# Side-chain swaps in a nanobody designed against a DUF1934 protein

The target was a DUF1934 domain-containing protein from a Clostridiales bacterium, possibly represented by a single domain. The site consisted mainly of β-strands and adjoining loops, with both hydrophobic and charged residues. All structures and binding outcomes described here were computed, and none was measured.

Target sequence: MMKDVVISLHSTQNTGTDEEDTIDFSTDGMYTYDGENACITYLESEVTGLTGTRTSVIVMPDRVSVQRDGFITSRMFFMEGEKTSFLYDTPAGTATMSVRARSIKKDFNESGGTLELDYVLDLEHAVVSRNKLRLDIRQIGQ

Starting nanobody: QVQLVESGGGLVQVGGSLRLSCVVSGSVSIRGFMGWYRQAPGKRREMVADIIVNGRALYAGSVKGRFTISRDNAKKTSYLQMNNVKPEDTGVYYCRLGIFYGYWGQGTQVTVSS

Modelled complex:
């Protein structure tokens, strides 16, 4: 069943460096859980720098998909210990990106849950950053 | 604290040239995209150009051949060289740093007059 939730996002870019930067962001969104897959959907804001983008995070037993649609269009896949490639589409053109998931931690149920991703991001054959993402999903009124 | 500060905006005649600069300050990586966007009154903000840390540039069709984006990584600065400007190039120009999560400047006005 689709449920209204509060999504708390904590993102750290360039972890462990002098250029480490952290974004904290909370928003309302939608959550579904079918016993195996969790789906989280929300709108980005100025805090994340992606105003006008809808983000869908789909948590499956063997992978996590992060889909962005709007200002940026991309479909990322995270498979623990694997490198995956995807296209980053913009009105001005397309760039190739890759993620290397170092760790995926997830715990979801009917009421919500948590996701933690630790990954390395490459852009056009160059390492860009090592990032950590944490999502906390809590039902509104809880 | 991270700041993106645009400069170089102003009044320019049709067919003229203008160079915008965006200086990134603070402890932040510039390894992603450095980009330029613009917004005319009543319109949505649109991408103008983007440049990857490796130097590969992307351009919106409406500016391709007229605008050139470049970056100086040592100075943490991106540049937008605007040549042969047209009235439709009028708007507020914003610089952006990042890939998904990122930073925006406050914007600089460019006005193209006939």

Numbering is sequential along each chain and follows no antibody scheme. Every swap was made in the nanobody, and the contact partners named belong to the target. Each trial modified the working design, meaning the best design up to that point.

## Trial 1. Gly102 to Ala and Tyr103 to Asp

In CDR3, Gly102 shared a backbone hydrogen bond with Thr48, and Tyr103 hydrogen-bonded to Asp21. Relative to the working design, the swaps greatly weakened the predicted association and were discarded. No reliable binding pose emerged. Asp103 may have repelled the target's Asp21, although the two swaps could not be separated.

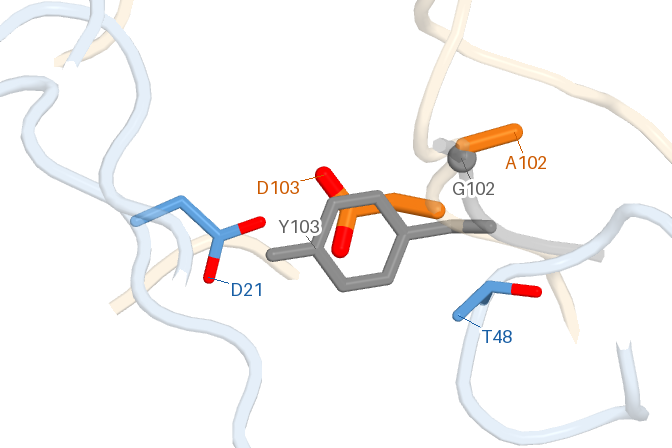
Gly102 to Ala and Tyr103 to Asp with target Asp21 and Thr48, showing old side chains in gray, new ones in orange and target residues in blue. The close-ups each come from a single predicted structure, whose polar contacts are dashed; only those that persist from model to model count as bonds in the text.

## Trial 2. Ile52 to Val

Ile52, in CDR2, rested against Leu123 and Glu124. The takeaway was a sharp deterioration in predicted binding, and Ile52 stayed. The variant could not be placed with confidence. Valine is only one carbon smaller, suggesting that this contact depended on side-chain reach.

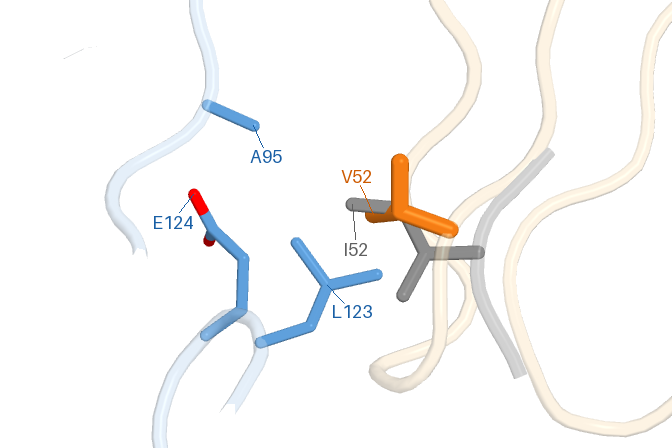
Ile52 to Val, overlaid on the earlier design's pose, with target Ala95, Leu123 and Glu124.

## Trial 3. Ser29 to Asn and Tyr59 to Met

Ser29, in CDR1, lay against Glu19, while Tyr59, in CDR2, grazed Ala92. For predicted binding, the swaps were beneficial, and both entered the working design. Asn29 retained Glu19 and hydrogen-bonded to Asn14 and the Val128 backbone, as suits an amide that both donates and accepts. Met59 formed a backbone hydrogen bond with Ala92. Either swap could have supplied the gain.

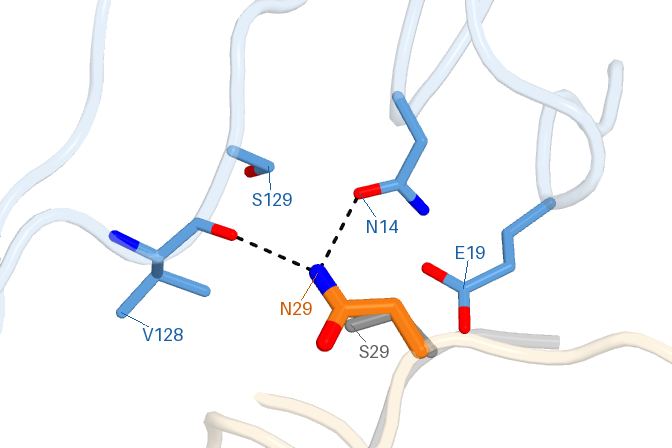
Ser29 to Asn with target Asn14, Glu19, Val128 and Ser129.

## Trial 4. Arg56 to Gln and Ile99 to Leu

Arg56, in CDR2, formed a salt bridge with Glu124 and a hydrogen bond to the Thr94 backbone. Ile99, in CDR3, contacted Tyr88, Met97 and Val128, and its backbone hydrogen-bonded to Tyr88. In this variant, the modelled interaction was much weaker, and both swaps were dropped. Its pose was uncertain. Glutamine lacks the charge for a salt bridge, and leucine's different branching may have fitted poorly.

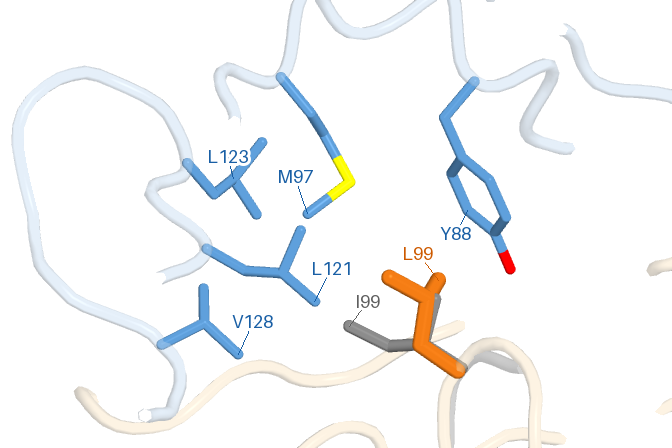
Ile99 to Leu with target Tyr88, Met97, Leu121, Leu123 and Val128.

## Trial 5. Arg56 to Ser and Phe100 to Leu

Arg56 linked Glu124 and Thr94, while Phe100, in CDR3, sat among Arg68, Met76, Phe86, Tyr88 and Met97. The variant's predicted affinity sank far below that of the working design, which was retained. No dependable complex was obtained. Losing the charge, the aromatic ring in its largely hydrophobic pocket, or both could have been responsible.

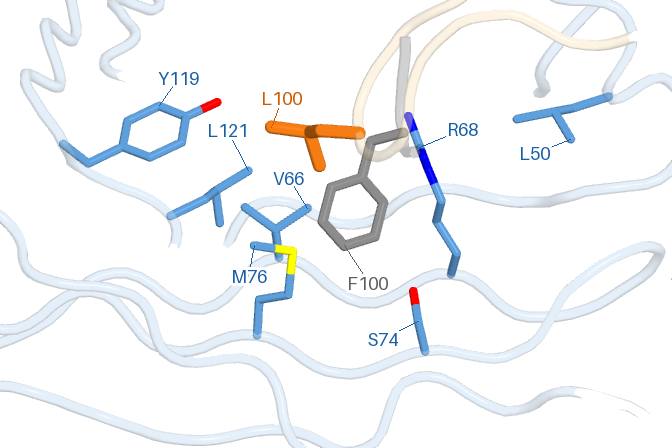
Phe100 to Leu with target residues including Leu50, Arg68, Met76 and Leu121.

## Trial 6. Ile52 to Arg and Ile99 to Val

Ile52 touched Leu123 and Glu124, and Ile99 touched Tyr88, Met97 and Val128. The swaps left the nanobody's predicted hold looser and were not kept. Arg52 formed a salt bridge with Glu124 but lost Leu123. Val99 kept the backbone bond and Met97, and gained Leu121, but no longer packed against Tyr88 or Val128. The Arg56 and Met59 hydrogen bonds to Thr94 and Ala92 also disappeared. The added charge pair apparently did not offset these losses.

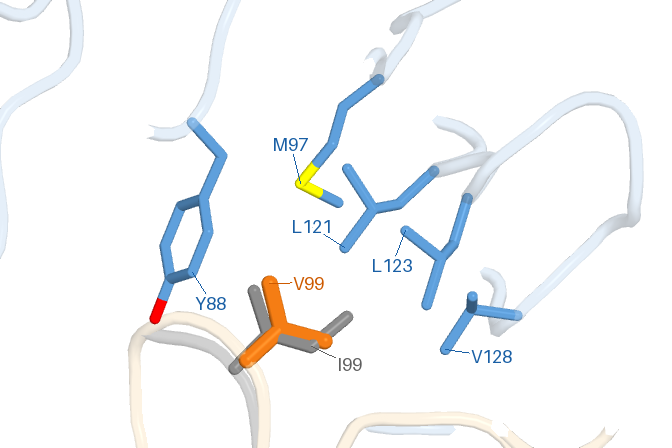
Ile99 to Val with target Tyr88, Met97, Leu121, Leu123 and Val128.

## Trial 7. Tyr101 to Phe and Gly102 to Asn

Tyr101, in CDR3, lay against Ser11, Ile23 and Thr48 and hydrogen-bonded to Arg68. Gly102 now only brushed Thr48 and Gly49. Compared with the working design, the swaps severely weakened the computed association and were rejected. The binding mode was unresolved. Removing the tyrosine hydroxyl or restricting the flexible glycine backbone might each have contributed.

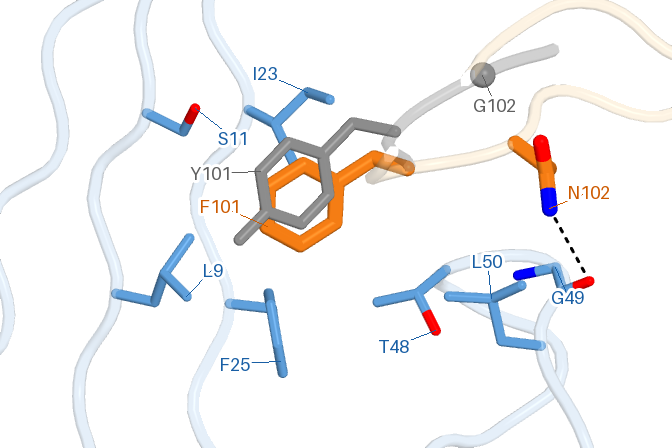
Tyr101 to Phe and Gly102 to Asn with target residues including Ser11, Ile23, Thr48 and Gly49.

## Trial 8. Ser27 to Tyr and Phe33 to Gln

In CDR1, Ser27 hydrogen-bonded to the Asp18 backbone, and Phe33 rested on Tyr88 and Leu123. The upshot was a steep decline in predicted binding, so neither swap was adopted. No convincing pose was found. Polar glutamine probably suited that hydrophobic patch poorly, though the bulk of Tyr27 may also have interfered.

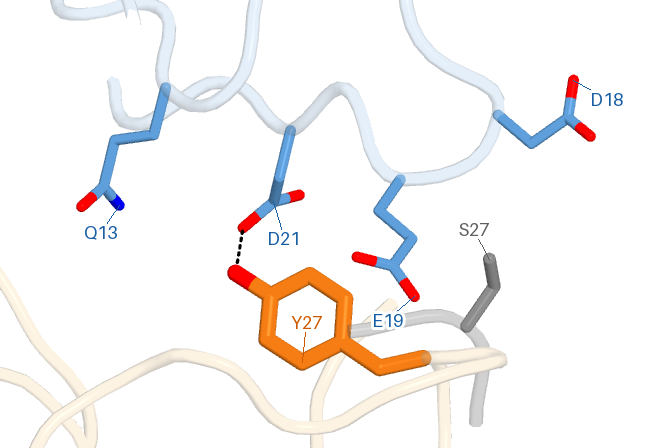
Ser27 to Tyr with target Gln13, Asp18, Glu19 and Asp21.

## Trial 9. Gly32 to Asp and Tyr103 to Phe

Gly32, in CDR1, lightly touched Leu123 and Val128, and Tyr103 bonded to Asp21. For modelled binding, the pair was very harmful and was set aside. The nanobody's placement was unreliable. Asp32 would have brought a charge near hydrophobic residues, while Phe103 lacked the hydroxyl needed to bond to Asp21.

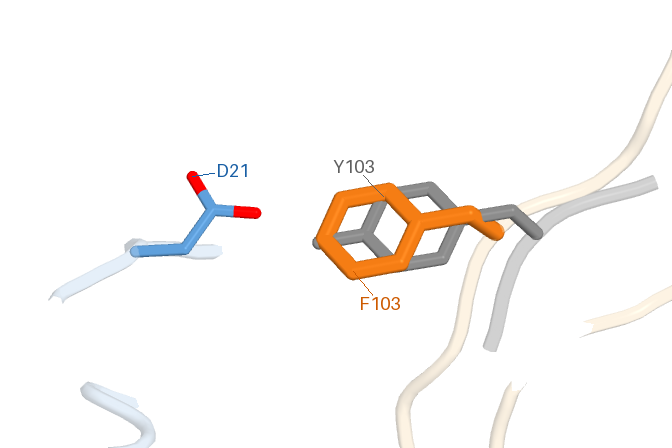
Tyr103 to Phe with target Asp21.

## Trial 10. Val28 to Ala

Val28, in CDR1, made only marginal contact with Glu19. In the alanine variant, the predicted interaction was strengthened, and it became the working design. Ala28 remained just as peripheral, and Ser27 lost its hydrogen bond to Asp18. The contacts did not explain the gain.

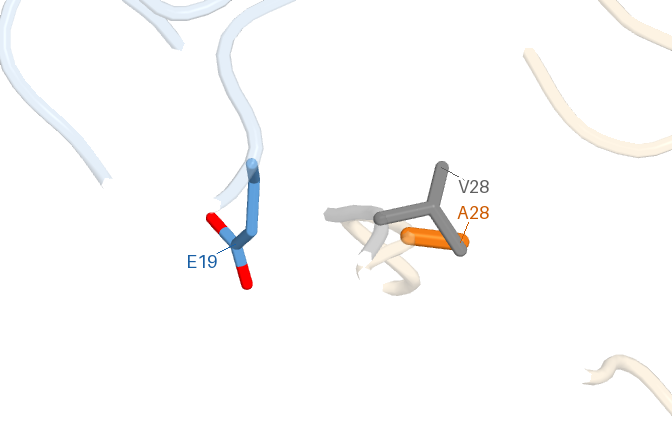
Val28 to Ala with target Glu19.

## Trial 11. Leu58 to Phe

Leu58, in CDR2, lay over Ala92 and Gly93. The variant's predicted affinity stayed about level with that of the working design, so Leu58 remained. Phe58 additionally reached Ala95, and Ile99 regained a contact with Leu121. These small target residues apparently accommodated a ring without rewarding it.

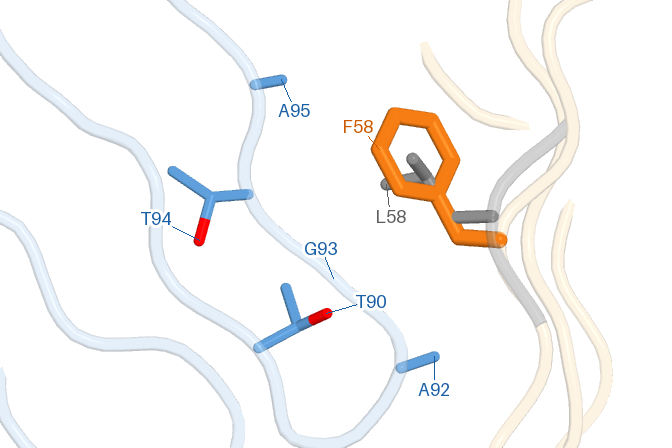
Leu58 to Phe with target Thr90 and Ala92 through Ala95.

## Trial 12. Leu58 to Phe and Tyr103 to Pro

Leu58 covered Ala92 and Gly93, and Tyr103 bonded to Asp21. Together the swaps loosened the predicted hold and were discarded. Phe58 spanned Ala92 through Ala95, but Pro103 made no consistent target contact, and Phe100 lost Ser74 and Phe86. Because Phe58 alone had been neutral, proline was the likely cause.

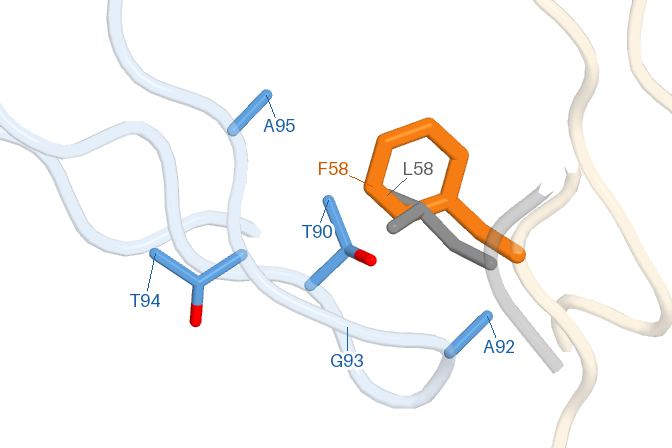
Leu58 to Phe with target Thr90, Ala92, Gly93, Thr94 and Ala95.

## Trial 13. Arg56 to Gly and Phe100 to Asn

Arg56 engaged Glu124 and Thr94, while Phe100's pocket now also included Ile72 and Ser74. Relative to the working design, the swaps greatly weakened the predicted association, and neither was kept. No trustworthy pose resulted. Glycine removed the salt-bridging side chain, and small, polar asparagine was presumably a poor filler for the pocket.

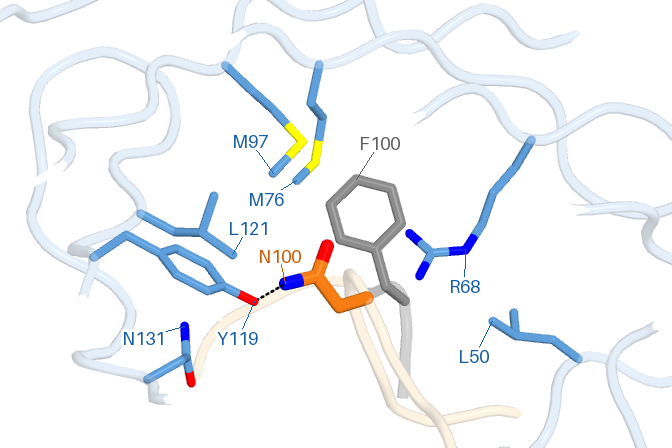
Phe100 to Asn with target residues including Arg68, Met76, Met97 and Leu121.

## Trial 14. Tyr103 to Ser

Tyr103 hydrogen-bonded to Asp21. The takeaway was that predicted binding deteriorated, and tyrosine was retained. Ser103 scarcely reached Asp21, and new contacts elsewhere, including Arg96 with the Thr48 backbone, did not compensate. A hydroxyl alone seemed insufficient without the long ring to position it.

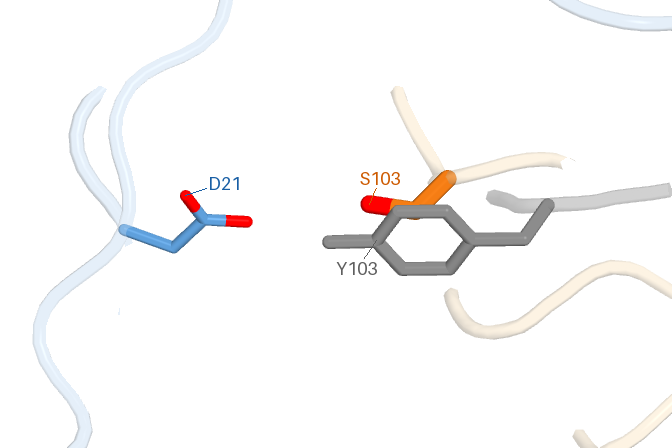
Tyr103 to Ser with target Asp21.

## Trial 15. Arg56 to Lys and Gly102 to Arg

Arg56 bonded to Glu124 and Thr94, and Gly102 skimmed Thr48 and Gly49. For predicted binding, the combination was harmful and was dropped. Lys56 preserved both bonds, while Arg102 formed a salt bridge with Asp21 and touched Ile23. However, Ile99 lost its packing against Tyr88, and Phe100 lost Arg68 and Ser74. The large side chain at 102 may have shifted CDR3, although a cost from lysine was not excluded.

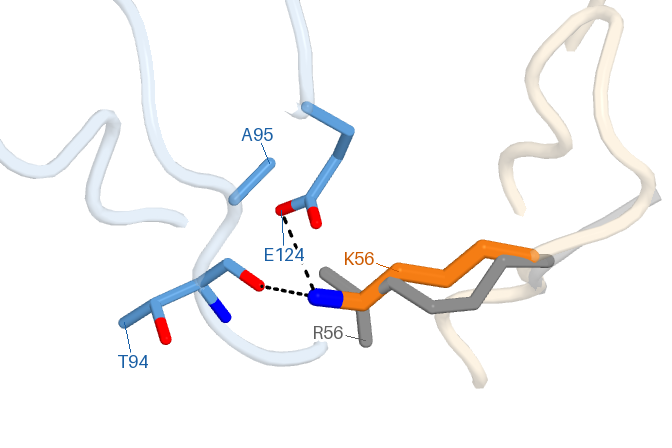
Arg56 to Lys with target Thr94, Ala95 and Glu124.

## Trial 16. Arg31 to Met and Arg56 to Gln

Arg31, in CDR1, formed a salt bridge with Glu19 and both packed against Val128 and hydrogen-bonded to its backbone. Arg56 paired with Glu124 and bonded to Thr94. In this variant, the computed interaction was weakened, so both arginines stayed. Met31 kept only the Val128 packing, and Gln56 hardly met Glu124. Neutral side chains probably served these acidic parts of the site less well.

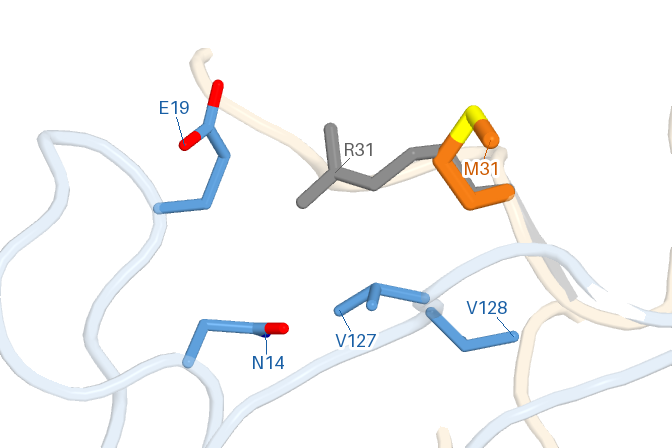
Arg31 to Met with target Asn14, Glu19, Val127 and Val128.

## Trial 17. Gly32 to Val and Leu58 to Phe

Gly32 grazed Leu123 and Val128, and Leu58 lay over Ala92 and Gly93. The variant's predicted affinity rose above that of the working design, which it replaced. Val32 still touched its neighbors only lightly, and Phe58 covered Ala92 through Ala95. Arg96 gained Phe71 and Ile99 gained Leu121, while Met59 lost its bond to Ala92. Since Phe58 alone had been neutral, Val32 probably mattered, by itself or with the ring, perhaps by steadying CDR1.

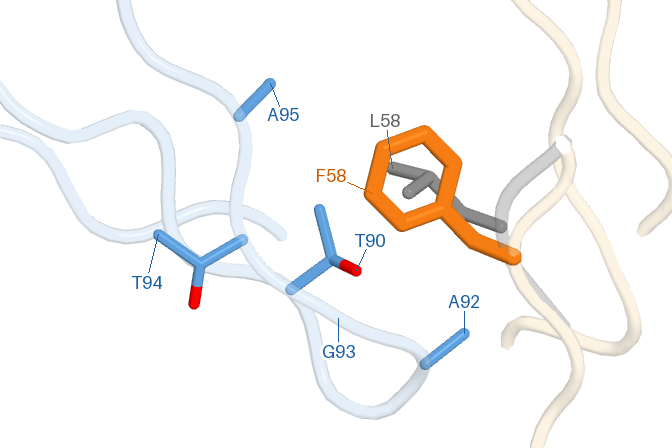
Leu58 to Phe with target Thr90 and the segment from Ala92 to Ala95.

## Trial 18. Phe58 to Tyr and Tyr101 to Arg

Phe58 covered Ala92 through Ala95, and Tyr101 contacted Gln13, Ile23, Thr48 and Leu50. The swaps left the predicted hold looser and were not adopted. Tyr58 hydrogen-bonded to Glu124, and Arg101 bonded to Ser11 and formed a salt bridge with Asp21. Packing against Thr94, Leu50 and Leu121 was lost, as was the Arg56 bond to Thr94. The new polar contacts may not have repaid the cost of shedding water.

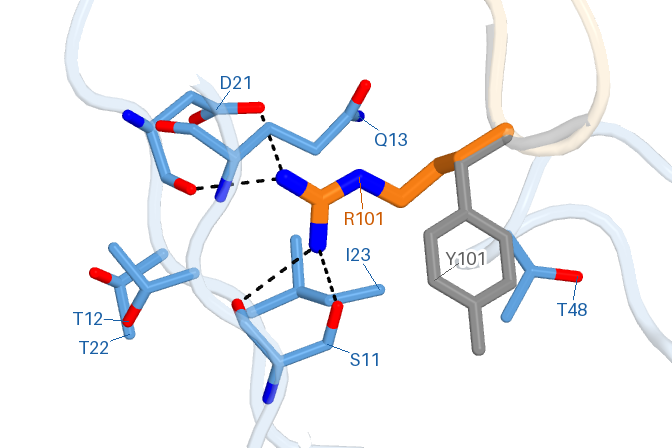
Tyr101 to Arg with target residues including Ser11, Gln13, Asp21, Ile23 and Thr48.

## The final design and the target's preferences

The best design came from trial 17 and carried Val28 to Ala, Ser29 to Asn, Gly32 to Val, Leu58 to Phe and Tyr59 to Met. Its interface was confidently modelled, and its predicted binding was far better than at the start.

Final nanobody: QVQLVESGGGLVQVGGSLRLSCVVSGSANIRVFMGWYRQAPGKRREMVADIIVNGRAFMAGSVKGRFTISRDNAKKTSYLQMNNVKPEDTGVYYCRLGIFYGYWGQGTQVTVSS

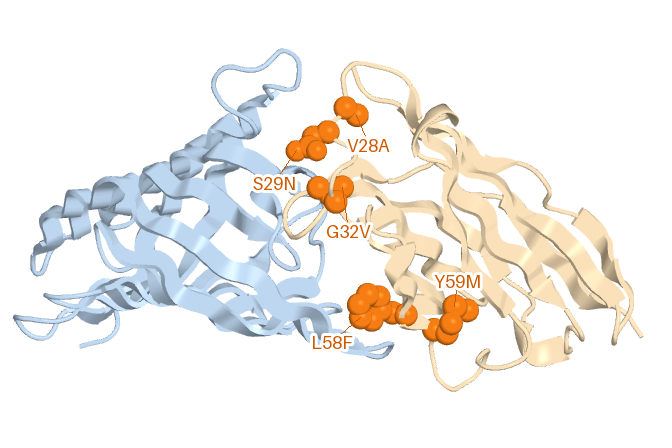
The final complex, with the target in pale blue, the nanobody in pale orange and side chains that differ from the start as orange spheres.

The predictions favored a hydrophobic core in which the nanobody's Ile99 and Phe100 met the target's Tyr88 and Met97, flanked by Phe33 and Ile52 on Leu123 and by Tyr101 on Ile23 and Leu50. Around it, they favored positive side chains at 31 and 56 facing Glu19 and Glu124, an amide at 29, and a tyrosine at 103 reaching Asp21. Gly102 contributed through its backbone, and framework residues Tyr37, Met47 and Trp104 completed the interface. Small nonpolar residues suited 28 and 32, while 58 accepted leucine or phenylalanine.

The predictions disfavored shortening Ile52, replacing Tyr103, shrinking or polarizing the core, neutralizing the arginines, and adding salt bridges at the expense of packing. Only the first two were supported by single swaps, so the other preferences remained inferences from paired changes.